The target is the DUF3368 domain-containing protein from unclassified Betaproteobacteria, with this sequence: MAREVVLADASPLIALARVGGLPWLRKLYKSISITEEVRGEATRARELPGAAAIAAAIKQGWIRVLRQEWSEPPLPLLDTGEASSLRAAIALGPGTLVLLDDLQARREAQRLGIAMTGTAGIIVEARRAGLIPAAGPVFARLAEEGFHLGDDLLQAILAELGEK

The binder is a 76-residue minibinder, and its starting sequence is: SEEEEEKLEQALEAFGKQIGKRLMKDAPKIVENYKKTGTISKKDYNRLLLVDYFFGPYIKDPELLKELKEIIEKNR

The predicted pose of the binder on its target:
């Protein structure tokens, strides 16, 4: 069955915005939600690439900012955006998918049974949906923007896509 | 359970259902072979990296997940 809510942490939003990938999120999911903590983080530096695109997507209404906030459970190892996203996922229920890149945040989501993907997963899905002709160039642009995936994982992804 | 199947389906959609199902089916076999031989091919190492990254939250066997992560660390 289709997921009911897609939440995003700031890191994957920023990464995708910098490579022109917000339209991929819109096409794949129609709408996504973020917490107020994530909104503040993702739009804080307006002069940086990506922040303006995220702010525009919020103004257009397809990135929705959740009004409700949750304080449980305590997640002391995570930053505020990540913690708020996982708390929201728990509160919104098992049909929720969270976009997370940080390794520690992904480990916490795993422990809590929260469904997740990340920037790499979105790029792979965009490639398989035909939204981009190849994933390799997008990963190269991400590396130029300072978003590194790790050489082994990148090579594993490209091999499974048949892009070497 | 239906809830667990739905979460796995969402992860499989993120990576391509056919590829994801093959990876999830093969991961225990790769781990078992490593335990028997002490070695892992580059191809199988890469497949464990994909399983860990995309499907780790959906592995219900905690010993399999622990062993998979240990193999990755030892052969990095």

Every structure and every binding effect described here is computed, not measured, and any of them could be wrong.

## Variant 1: E3M and P57H

The starting design is the first parent. Glu3 sits near the beginning of the binder's helix 1 and packs against the target's Pro94. Pro57 lies in the loop after helix 3, against the target's Gln110 and Met116. The two substitutions exchange a charged side chain for a flexible nonpolar one, and a compact ring for a polar aromatic one.

Together they are predicted to be neutral, and the parent stays as it is. The variant's modelled placement on the target is too uncertain to read new contacts from, so the contacts cannot say whether the two changes are each harmless or offset one another.

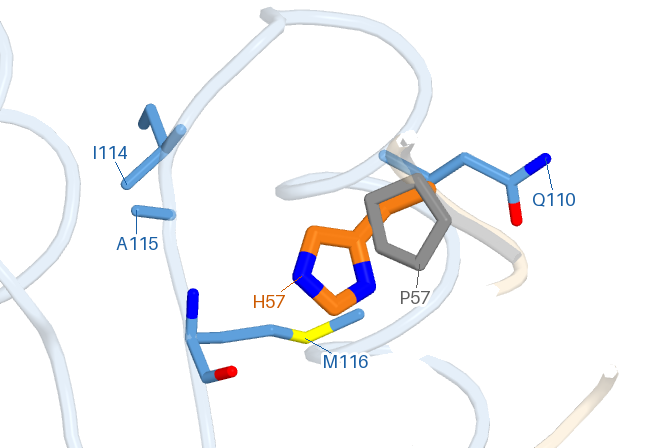
Close-up of P57H, with the variant laid onto the earlier design's pose: the old side chain is gray, the new one orange, and the target's Gln110, Ile114, Ala115 and Met116 are blue. Throughout, dashed lines are the polar contacts of just the one model drawn; the discussion ignores those that don't recur across predictions.

## Variant 2: L12M and L49V

Leu12, in helix 1, has no steady contact with the target. Leu49, in the middle of helix 3, packs on the target's Asp152 and Leu153. L12M keeps a nonpolar side chain of similar size, while L49V shortens one.

This variant is expected to be a stronger binder than the parent, and it becomes the new parent. Val49 keeps both earlier contacts and adds the target's Ala156. Elsewhere, Glu3 loses Pro94, and Glu13 now lies close to the target's Glu125, a like charge. A smaller side chain may let helix 3 sit better here, but the pair was tested together, so neither substitution can claim the gain.

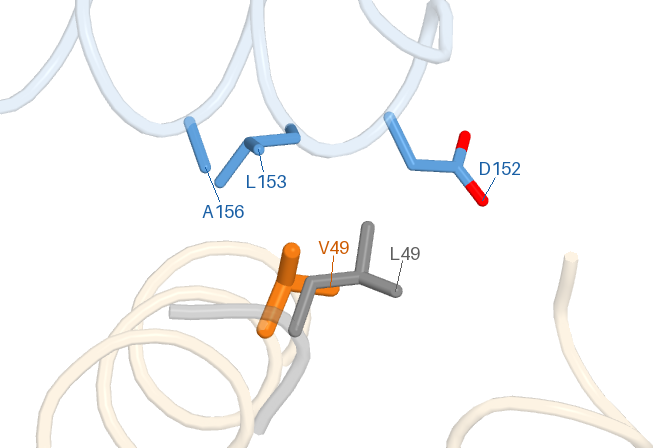
Close-up of L49V, with the target's Asp152, Leu153 and Ala156.

## Variant 3: P57L

Pro57 is still in contact with the target's Gln110 and Met116. P57L keeps the position nonpolar but replaces the rigid ring with a flexible, branched chain.

Predicted affinity decreases by a large margin, and the parent is retained. No trustworthy placement comes out of the model, so there are no new contacts to interpret. Since leucine is itself nonpolar, loss of greasy character is an unlikely cause; proline's rigidity may matter, although the neutral result for the pair containing P57H keeps that open.

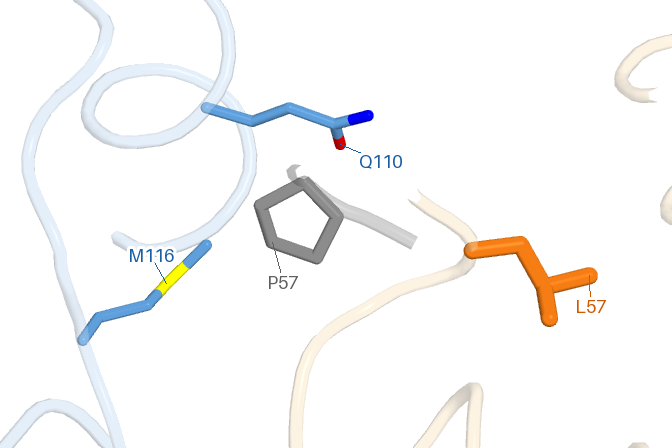
Close-up of P57L, with the variant laid onto the earlier design's pose beside the target's Gln110 and Met116.

## Variant 4: E13K and L50I

Glu13, in helix 1, forms a salt bridge with the target's Arg3 while also lying near the like-charged Glu125. Leu50, in helix 3, packs on the target's Ala156, Ile157 and Glu160. E13K reverses a charge; L50I only moves the branch point of a nonpolar side chain.

The pair is computed to be unfavorable, so the parent does not change. Lys13 cannot keep the salt bridge with Arg3 and makes only slight contact with the target's Glu4 and Glu125. Ile50 keeps Ala156 and Glu160 but loses Ile157. Either loss could contribute, and this variant does not separate them.

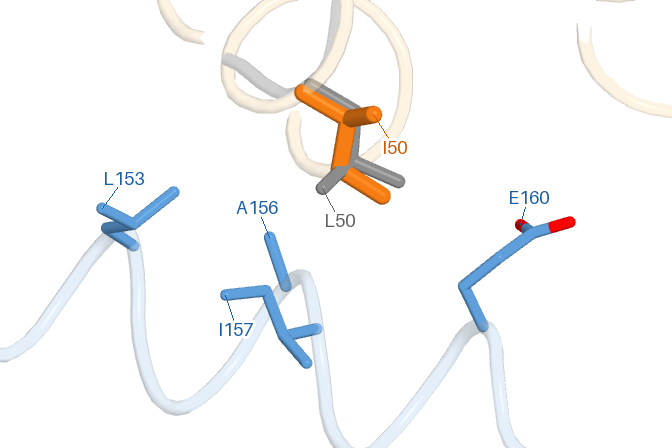
Close-up of L50I, with the target's Leu153, Ala156, Ile157 and Glu160.

## Variant 5: Q10M and R76A

Gln10, in helix 1, lies against the target's Arg3. Arg76, the binder's last residue, forms a salt bridge with the target's Asp152. Q10M removes a polar group, and R76A removes a long, charged side chain.

The variant scores below the parent in the predictions and is not carried forward. Met10 turns to the target's Leu97, a nonpolar partner, while Ala76 has little more than a glancing contact with Asp152. Losing the salt bridge is a plausible cost, but the change at Gln10 may share the blame.

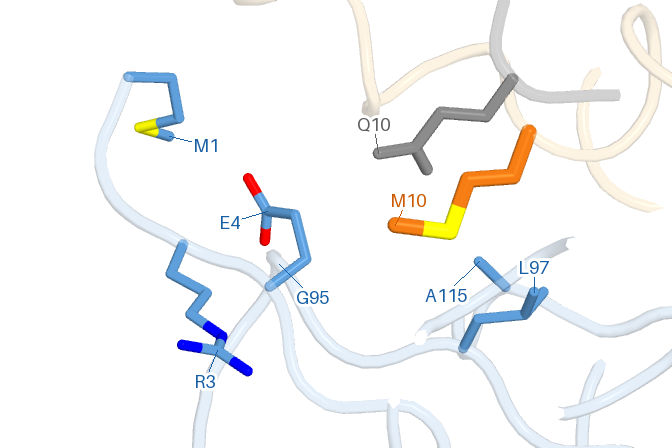
Close-up of Q10M, with the target's Met1, Arg3, Glu4, Gly95, Leu97 and Ala115.

## Variant 6: Y53R

Tyr53 is in helix 3. Its side chain packs among the target's Arg106, Ala120 and Leu153, and its backbone hydrogen-bonds to Arg106. Y53R replaces an aromatic ring with a long, positively charged chain.

This substitution is predicted to be strongly deleterious, leaving the parent in place. The binding pose is no longer modelled with confidence, so the fate of the individual contacts is unknown. A likely reason is charge: arginine brings a second positive group close to Arg106 and gives up the aromatic surface.

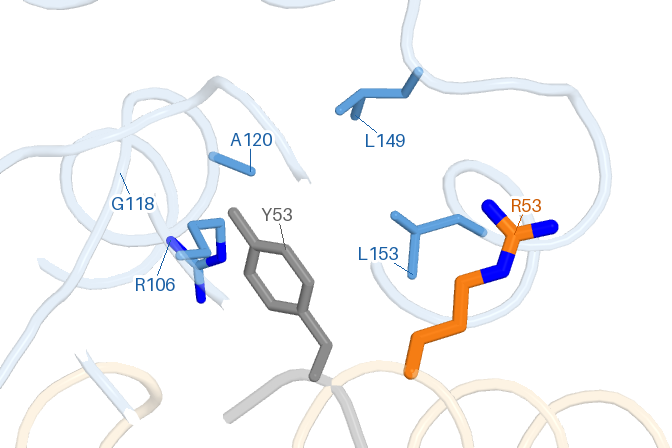
Close-up of Y53R, with the target's Arg106, Gly118, Ala120, Leu149 and Leu153.

## Variant 7: A14D and V49I

Ala14, in helix 1, makes only light contact with the target's Gly121, Val124, Glu125 and Arg128. Val49 packs on Asp152, Leu153 and Ala156. A14D introduces a negative charge, and V49I enlarges a nonpolar side chain.

The outcome is a predicted loss of affinity, and the parent remains. Asp14 gains a salt bridge with the target's Arg3, but Glu13 loses its own, and Phe15 no longer packs on Glu160. Ile49 touches the same three residues as before. The new salt bridge may simply replace the old one while placing a negative charge near Glu125; any separate effect of V49I is hidden.

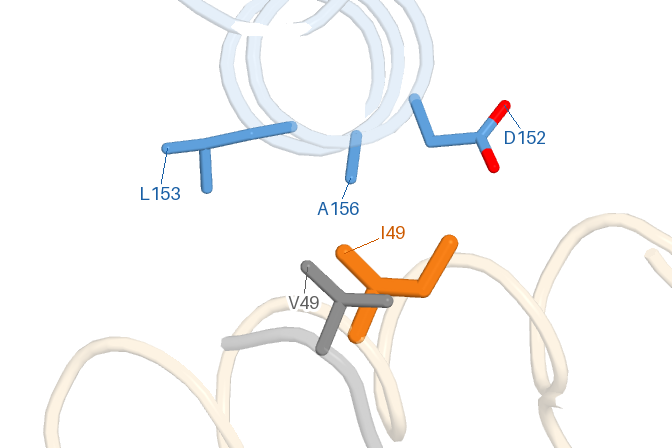
Close-up of V49I, with the target's Asp152, Leu153 and Ala156.

## Variant 8: I19T and Y45F

Ile19, in helix 2, packs on the target's Glu160. Tyr45, in helix 3, packs on Asp152 and also hydrogen-bonds to it. I19T makes a nonpolar side chain smaller and more polar, whereas Y45F removes a hydroxyl but keeps the ring.

The pair is computed to be favorable, and this variant is the parent from here on. Thr19 still packs on Glu160, and Phe45 still packs on Asp152, now without the hydrogen bond. Threonine's polarity may suit a charged neighbor better than isoleucine's, though the gain belongs to the pair. At the least, the lost hydrogen bond does not prevent an improvement in this combination.

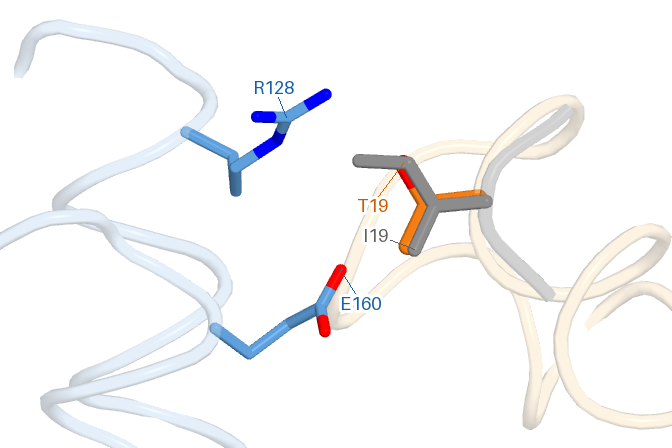
Close-up of I19T, with the target's Arg128 and Glu160.

## Variant 9: K7L

Lys7, in helix 1, packs on the target's Pro94 and Ala115, and its side chain hydrogen-bonds to the backbone of Gly113. K7L removes the charge and the hydrogen-bonding group.

Predicted affinity is essentially unchanged, and the parent is kept. Leu7 retains Ala115 but loses both Pro94 and the hydrogen bond. Nonpolar contact with Ala115 may compensate for what is lost, which would make this position tolerant of either kind of side chain.

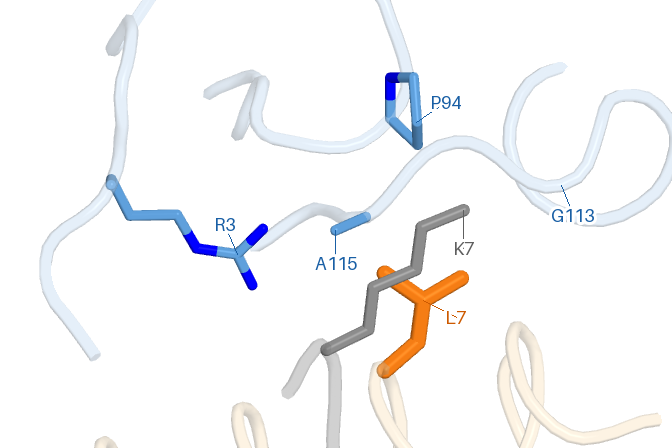
Close-up of K7L, with the target's Arg3, Pro94, Gly113 and Ala115.

## Variant 10: R47K

Arg47 is in helix 3 but has no steady contact with the target. R47K preserves the positive charge while changing the shape of the group that carries it.

The substitution is predicted to be neutral, so the parent stands. Lys47 has no steady target contact either. A conservative exchange at a position that does not touch the target would be expected to matter little.

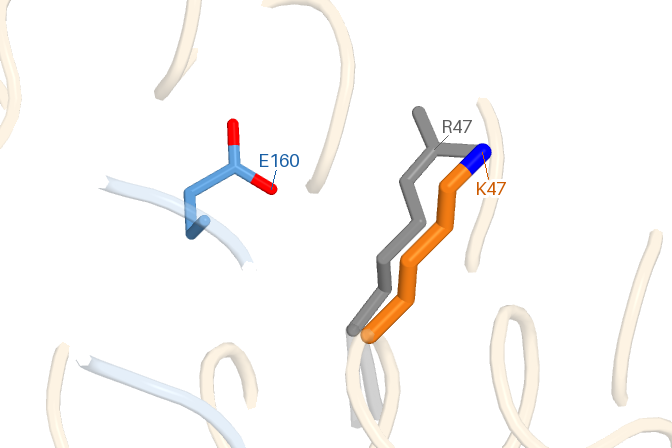
Close-up of R47K, with the target's Glu160.

## Variant 11: A14G

Ala14 again makes light contact with the target's Gly121, Val124, Glu125 and Arg128. A14G removes its only side-chain carbon.

This variant ranks level with the parent, which is not replaced. Gly14 still grazes Gly121, Val124 and Glu125 but no longer reaches Arg128, and Glu6 loses its packing on the target's Met1. Alanine was contributing so little contact that trimming it probably costs little.

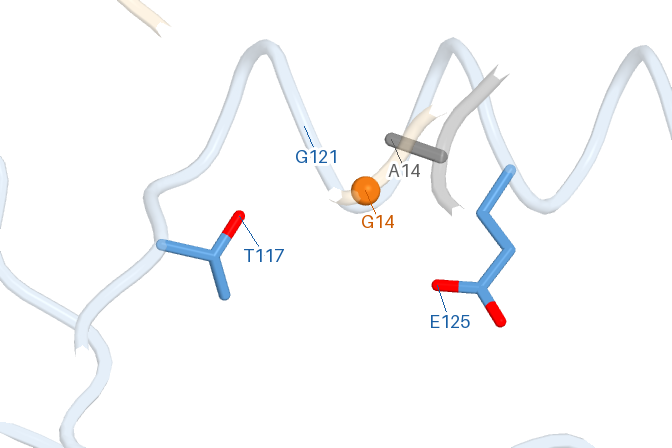
Close-up of A14G, with the target's Thr117, Gly121 and Glu125.

## Variant 12: E13D and Y53K

Glu13 lies near the like-charged Glu125 of the target. Tyr53 packs on Arg106 and Leu153, with its backbone hydrogen-bonded to Arg106. E13D shortens an acidic side chain; Y53K exchanges an aromatic ring for a flexible, positively charged chain.

The variant is expected to be a much weaker binder, and the parent holds. Neither new residue has a confidently modelled position. Lysine, like the arginine tried earlier at 53, would add positive charge near Arg106, which may explain much of the loss, but E13D is not tested separately.

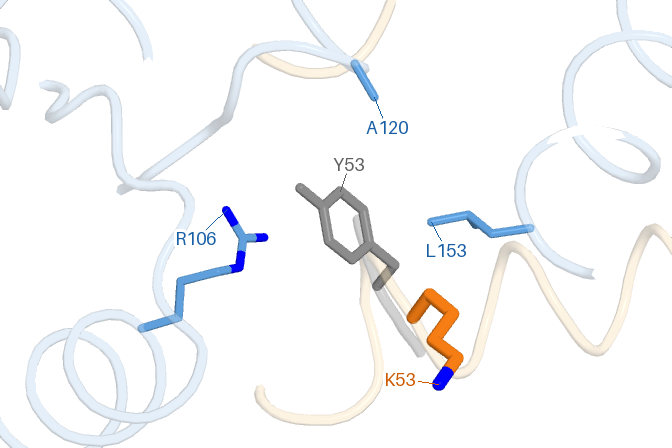
Close-up of Y53K, with the target's Arg106, Ala120 and Leu153.

## Variant 13: N46S

Asn46, in helix 3, packs on the target's Ala156. N46S keeps a polar side chain but makes it shorter.

It is computed to be unfavorable, and the parent is unchanged. Ser46 still packs on Ala156, so the list of contacts does not account for the drop. A smaller side chain may cover less of the surface, but that is only a tentative reading.

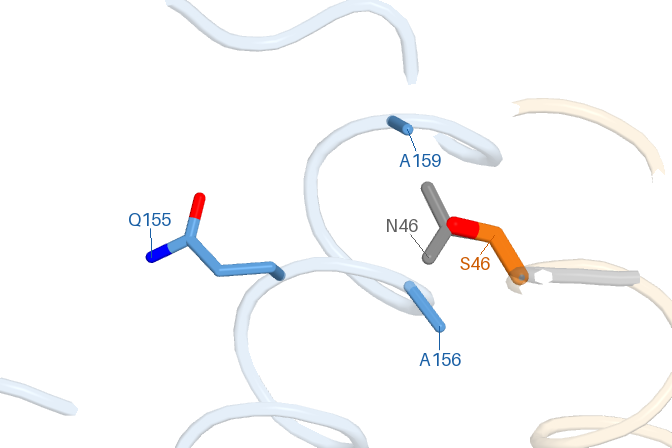
Close-up of N46S, with the target's Gln155, Ala156 and Ala159.

## Variant 14: E6L and G16A

Glu6, in helix 1, packs on the target's Met1. Gly16, in the loop between helices 1 and 2, barely meets Arg128. E6L replaces a charged side chain with a nonpolar one, and G16A adds a methyl group.

Predicted affinity decreases, and the parent goes forward unaltered. The whole binder shifts on the target: Leu6 has only a faint contact with Met1, and Ala16 has none that is steady. The backbone hydrogen bonds from Phe15 to Arg128 and from Gly56 to Gln110 also disappear. The shift may underlie the loss, but which substitution causes it is unclear.

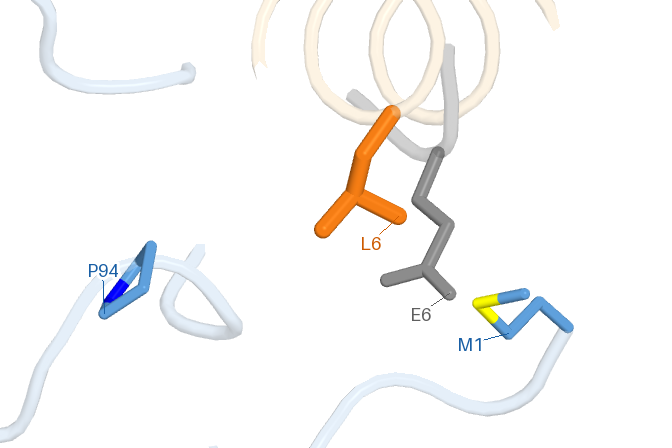
Close-up of E6L, with the target's Met1 and Pro94.

## Variant 15: Q10K and F15Y

Gln10 packs on the target's Met1 and Arg3. Phe15, at the end of helix 1, packs on Val124 and Glu160, and its backbone hydrogen-bonds to Arg128. Q10K adds a positive charge, and F15Y adds a hydroxyl to an aromatic ring.

The pair is predicted to be deleterious, and the parent is retained. Lys10 leaves Met1 and Arg3 for weak contacts with Glu4, Gly95 and Ala115. Tyr15 packs on Arg128 instead of its former partners and loses the backbone hydrogen bond. Thr19 gains Arg128, while Glu6 loses Met1. Like charge near Arg3 and a polar group near Val124 are both possible causes.

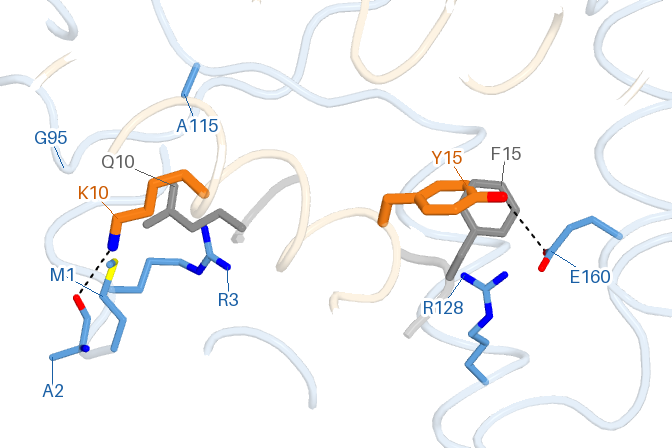
Close-up of Q10K and F15Y, with the target's Met1, Ala2, Arg3, Gly95, Ala115, Arg128 and Glu160.

## Variant 16: A14V

Ala14 still has only light contact with Gly121, Val124, Glu125 and Arg128. A14V keeps the side chain nonpolar and makes it larger.

The variant scores far above the parent in the predictions and takes its place. Val14 now packs on the target's Val124, although Gly56 loses its backbone hydrogen bond to Gln110. The likely reason is straightforward: a larger nonpolar side chain gives Val124 a better nonpolar partner. Because this substitution is made alone, the predicted gain can be assigned to it.

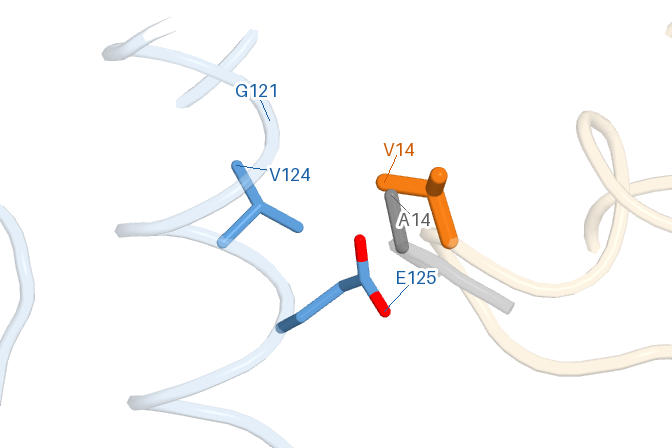
Close-up of A14V, with the target's Gly121, Val124 and Glu125.

## Variant 17: Y58V

Tyr58, in the loop after helix 3, packs on the target's Ala115, and its side chain hydrogen-bonds to the backbone of Met116. Y58V removes both the ring and the hydroxyl.

A large drop in predicted affinity follows, and the parent stays. Val58 has no steady contact with the target. Gln10 regains packing on Arg3, and Gly56 recovers its backbone hydrogen bond to Gln110, yet neither makes up the difference. Valine is probably too small to replace the ring, and it cannot make the side-chain hydrogen bond.

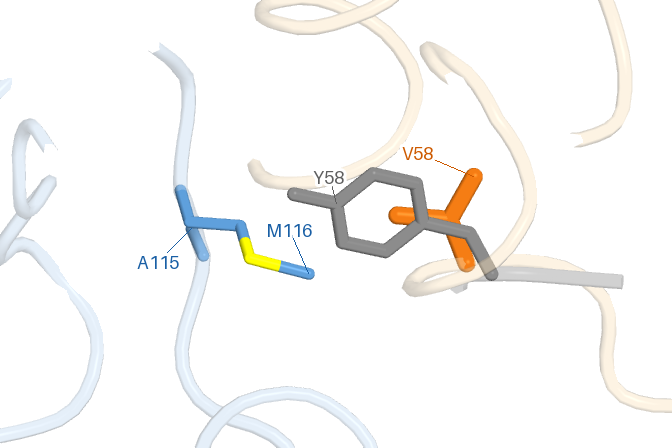
Close-up of Y58V, with the target's Ala115 and Met116.

## Variant 18: E6I and P57Y

Glu6 now only brushes the target's Met1. Pro57 packs on Gln110 and Met116. E6I exchanges charge for a branched nonpolar side chain, and P57Y replaces a compact ring with a large aromatic one.

This variant is expected to be a far weaker binder, so the parent is kept. Ile6 has no steady target contact. Tyr57 keeps Gln110 but trades Met116 for Ala115. Lys7 moves its hydrogen bond from the backbone of Gly113 to that of Pro94, and Tyr58 loses its bond to the backbone of Met116. The bulk of Tyr57 may disturb its neighbor Tyr58, though E6I could also contribute.

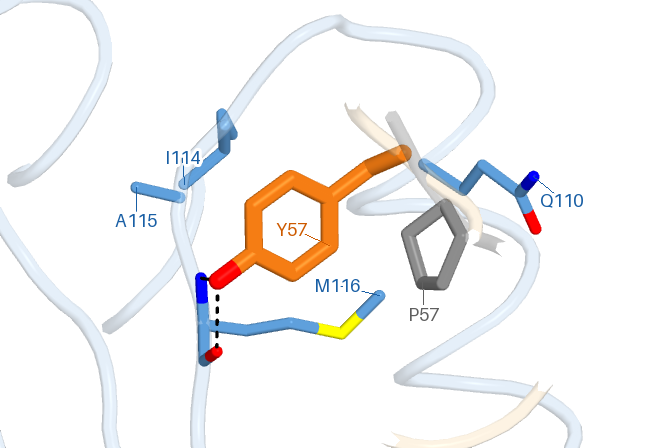
Close-up of P57Y, with the target's Gln110, Ile114, Ala115 and Met116.

## What this target wants from a binder

The best design overall is the parent established by A14V. It also carries L12M, L49V, I19T and Y45F, and it is predicted to bind far better than the starting design: SEEEEEKLEQAMEVFGKQTGKRLMKDAPKIVENYKKTGTISKKDFNRLVLVDYFFGPYIKDPELLKELKEIIEKNR

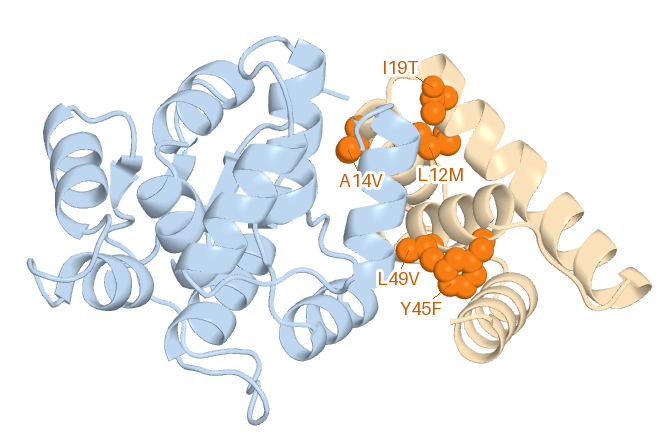
The whole final complex, with the target pale blue, the binder pale orange, and the side chains that differ from the start shown as orange spheres.

The predictions favor a nonpolar face on helix 1. At position 14, valine is the clearest gain, glycine is no better than alanine, and aspartate appears only in a weaker pair. Phe15 packs beside it on Val124 and Glu160; its one replacement, tyrosine, also came in a weaker pair.

On helix 3, position 53 favors an aromatic side chain against Arg106 and Leu153. Positive charge is best avoided there: arginine alone is strongly unfavorable, and lysine fails in a pair. Val49 and Leu50 supply nonpolar contact around Ala156, with the preference for valine at 49 resting on paired substitutions. Asn46 is favored over serine. Phe45 is acceptable against Asp152 without tyrosine's hydrogen bond, at least alongside Thr19.

In the following loop, Tyr58 offers both a ring for Ala115 and a side-chain hydrogen bond to Met116's backbone, and valine is a poor substitute. Pro57 is best kept: leucine is strongly unfavorable alone, tyrosine fails in a pair, and histidine is neutral only in combination.

At the edges, the predictions lean toward keeping Gln10 near Arg3 and Arg76 opposite Asp152, though both were tested only in pairs. Positions 7 and 47 look more tolerant, since K7L and R47K are each neutral. The general lesson is to match nonpolar surface with nonpolar side chains of suitable size, keep the aromatic residues at 53 and 58, and avoid placing positive charge beside Arg106.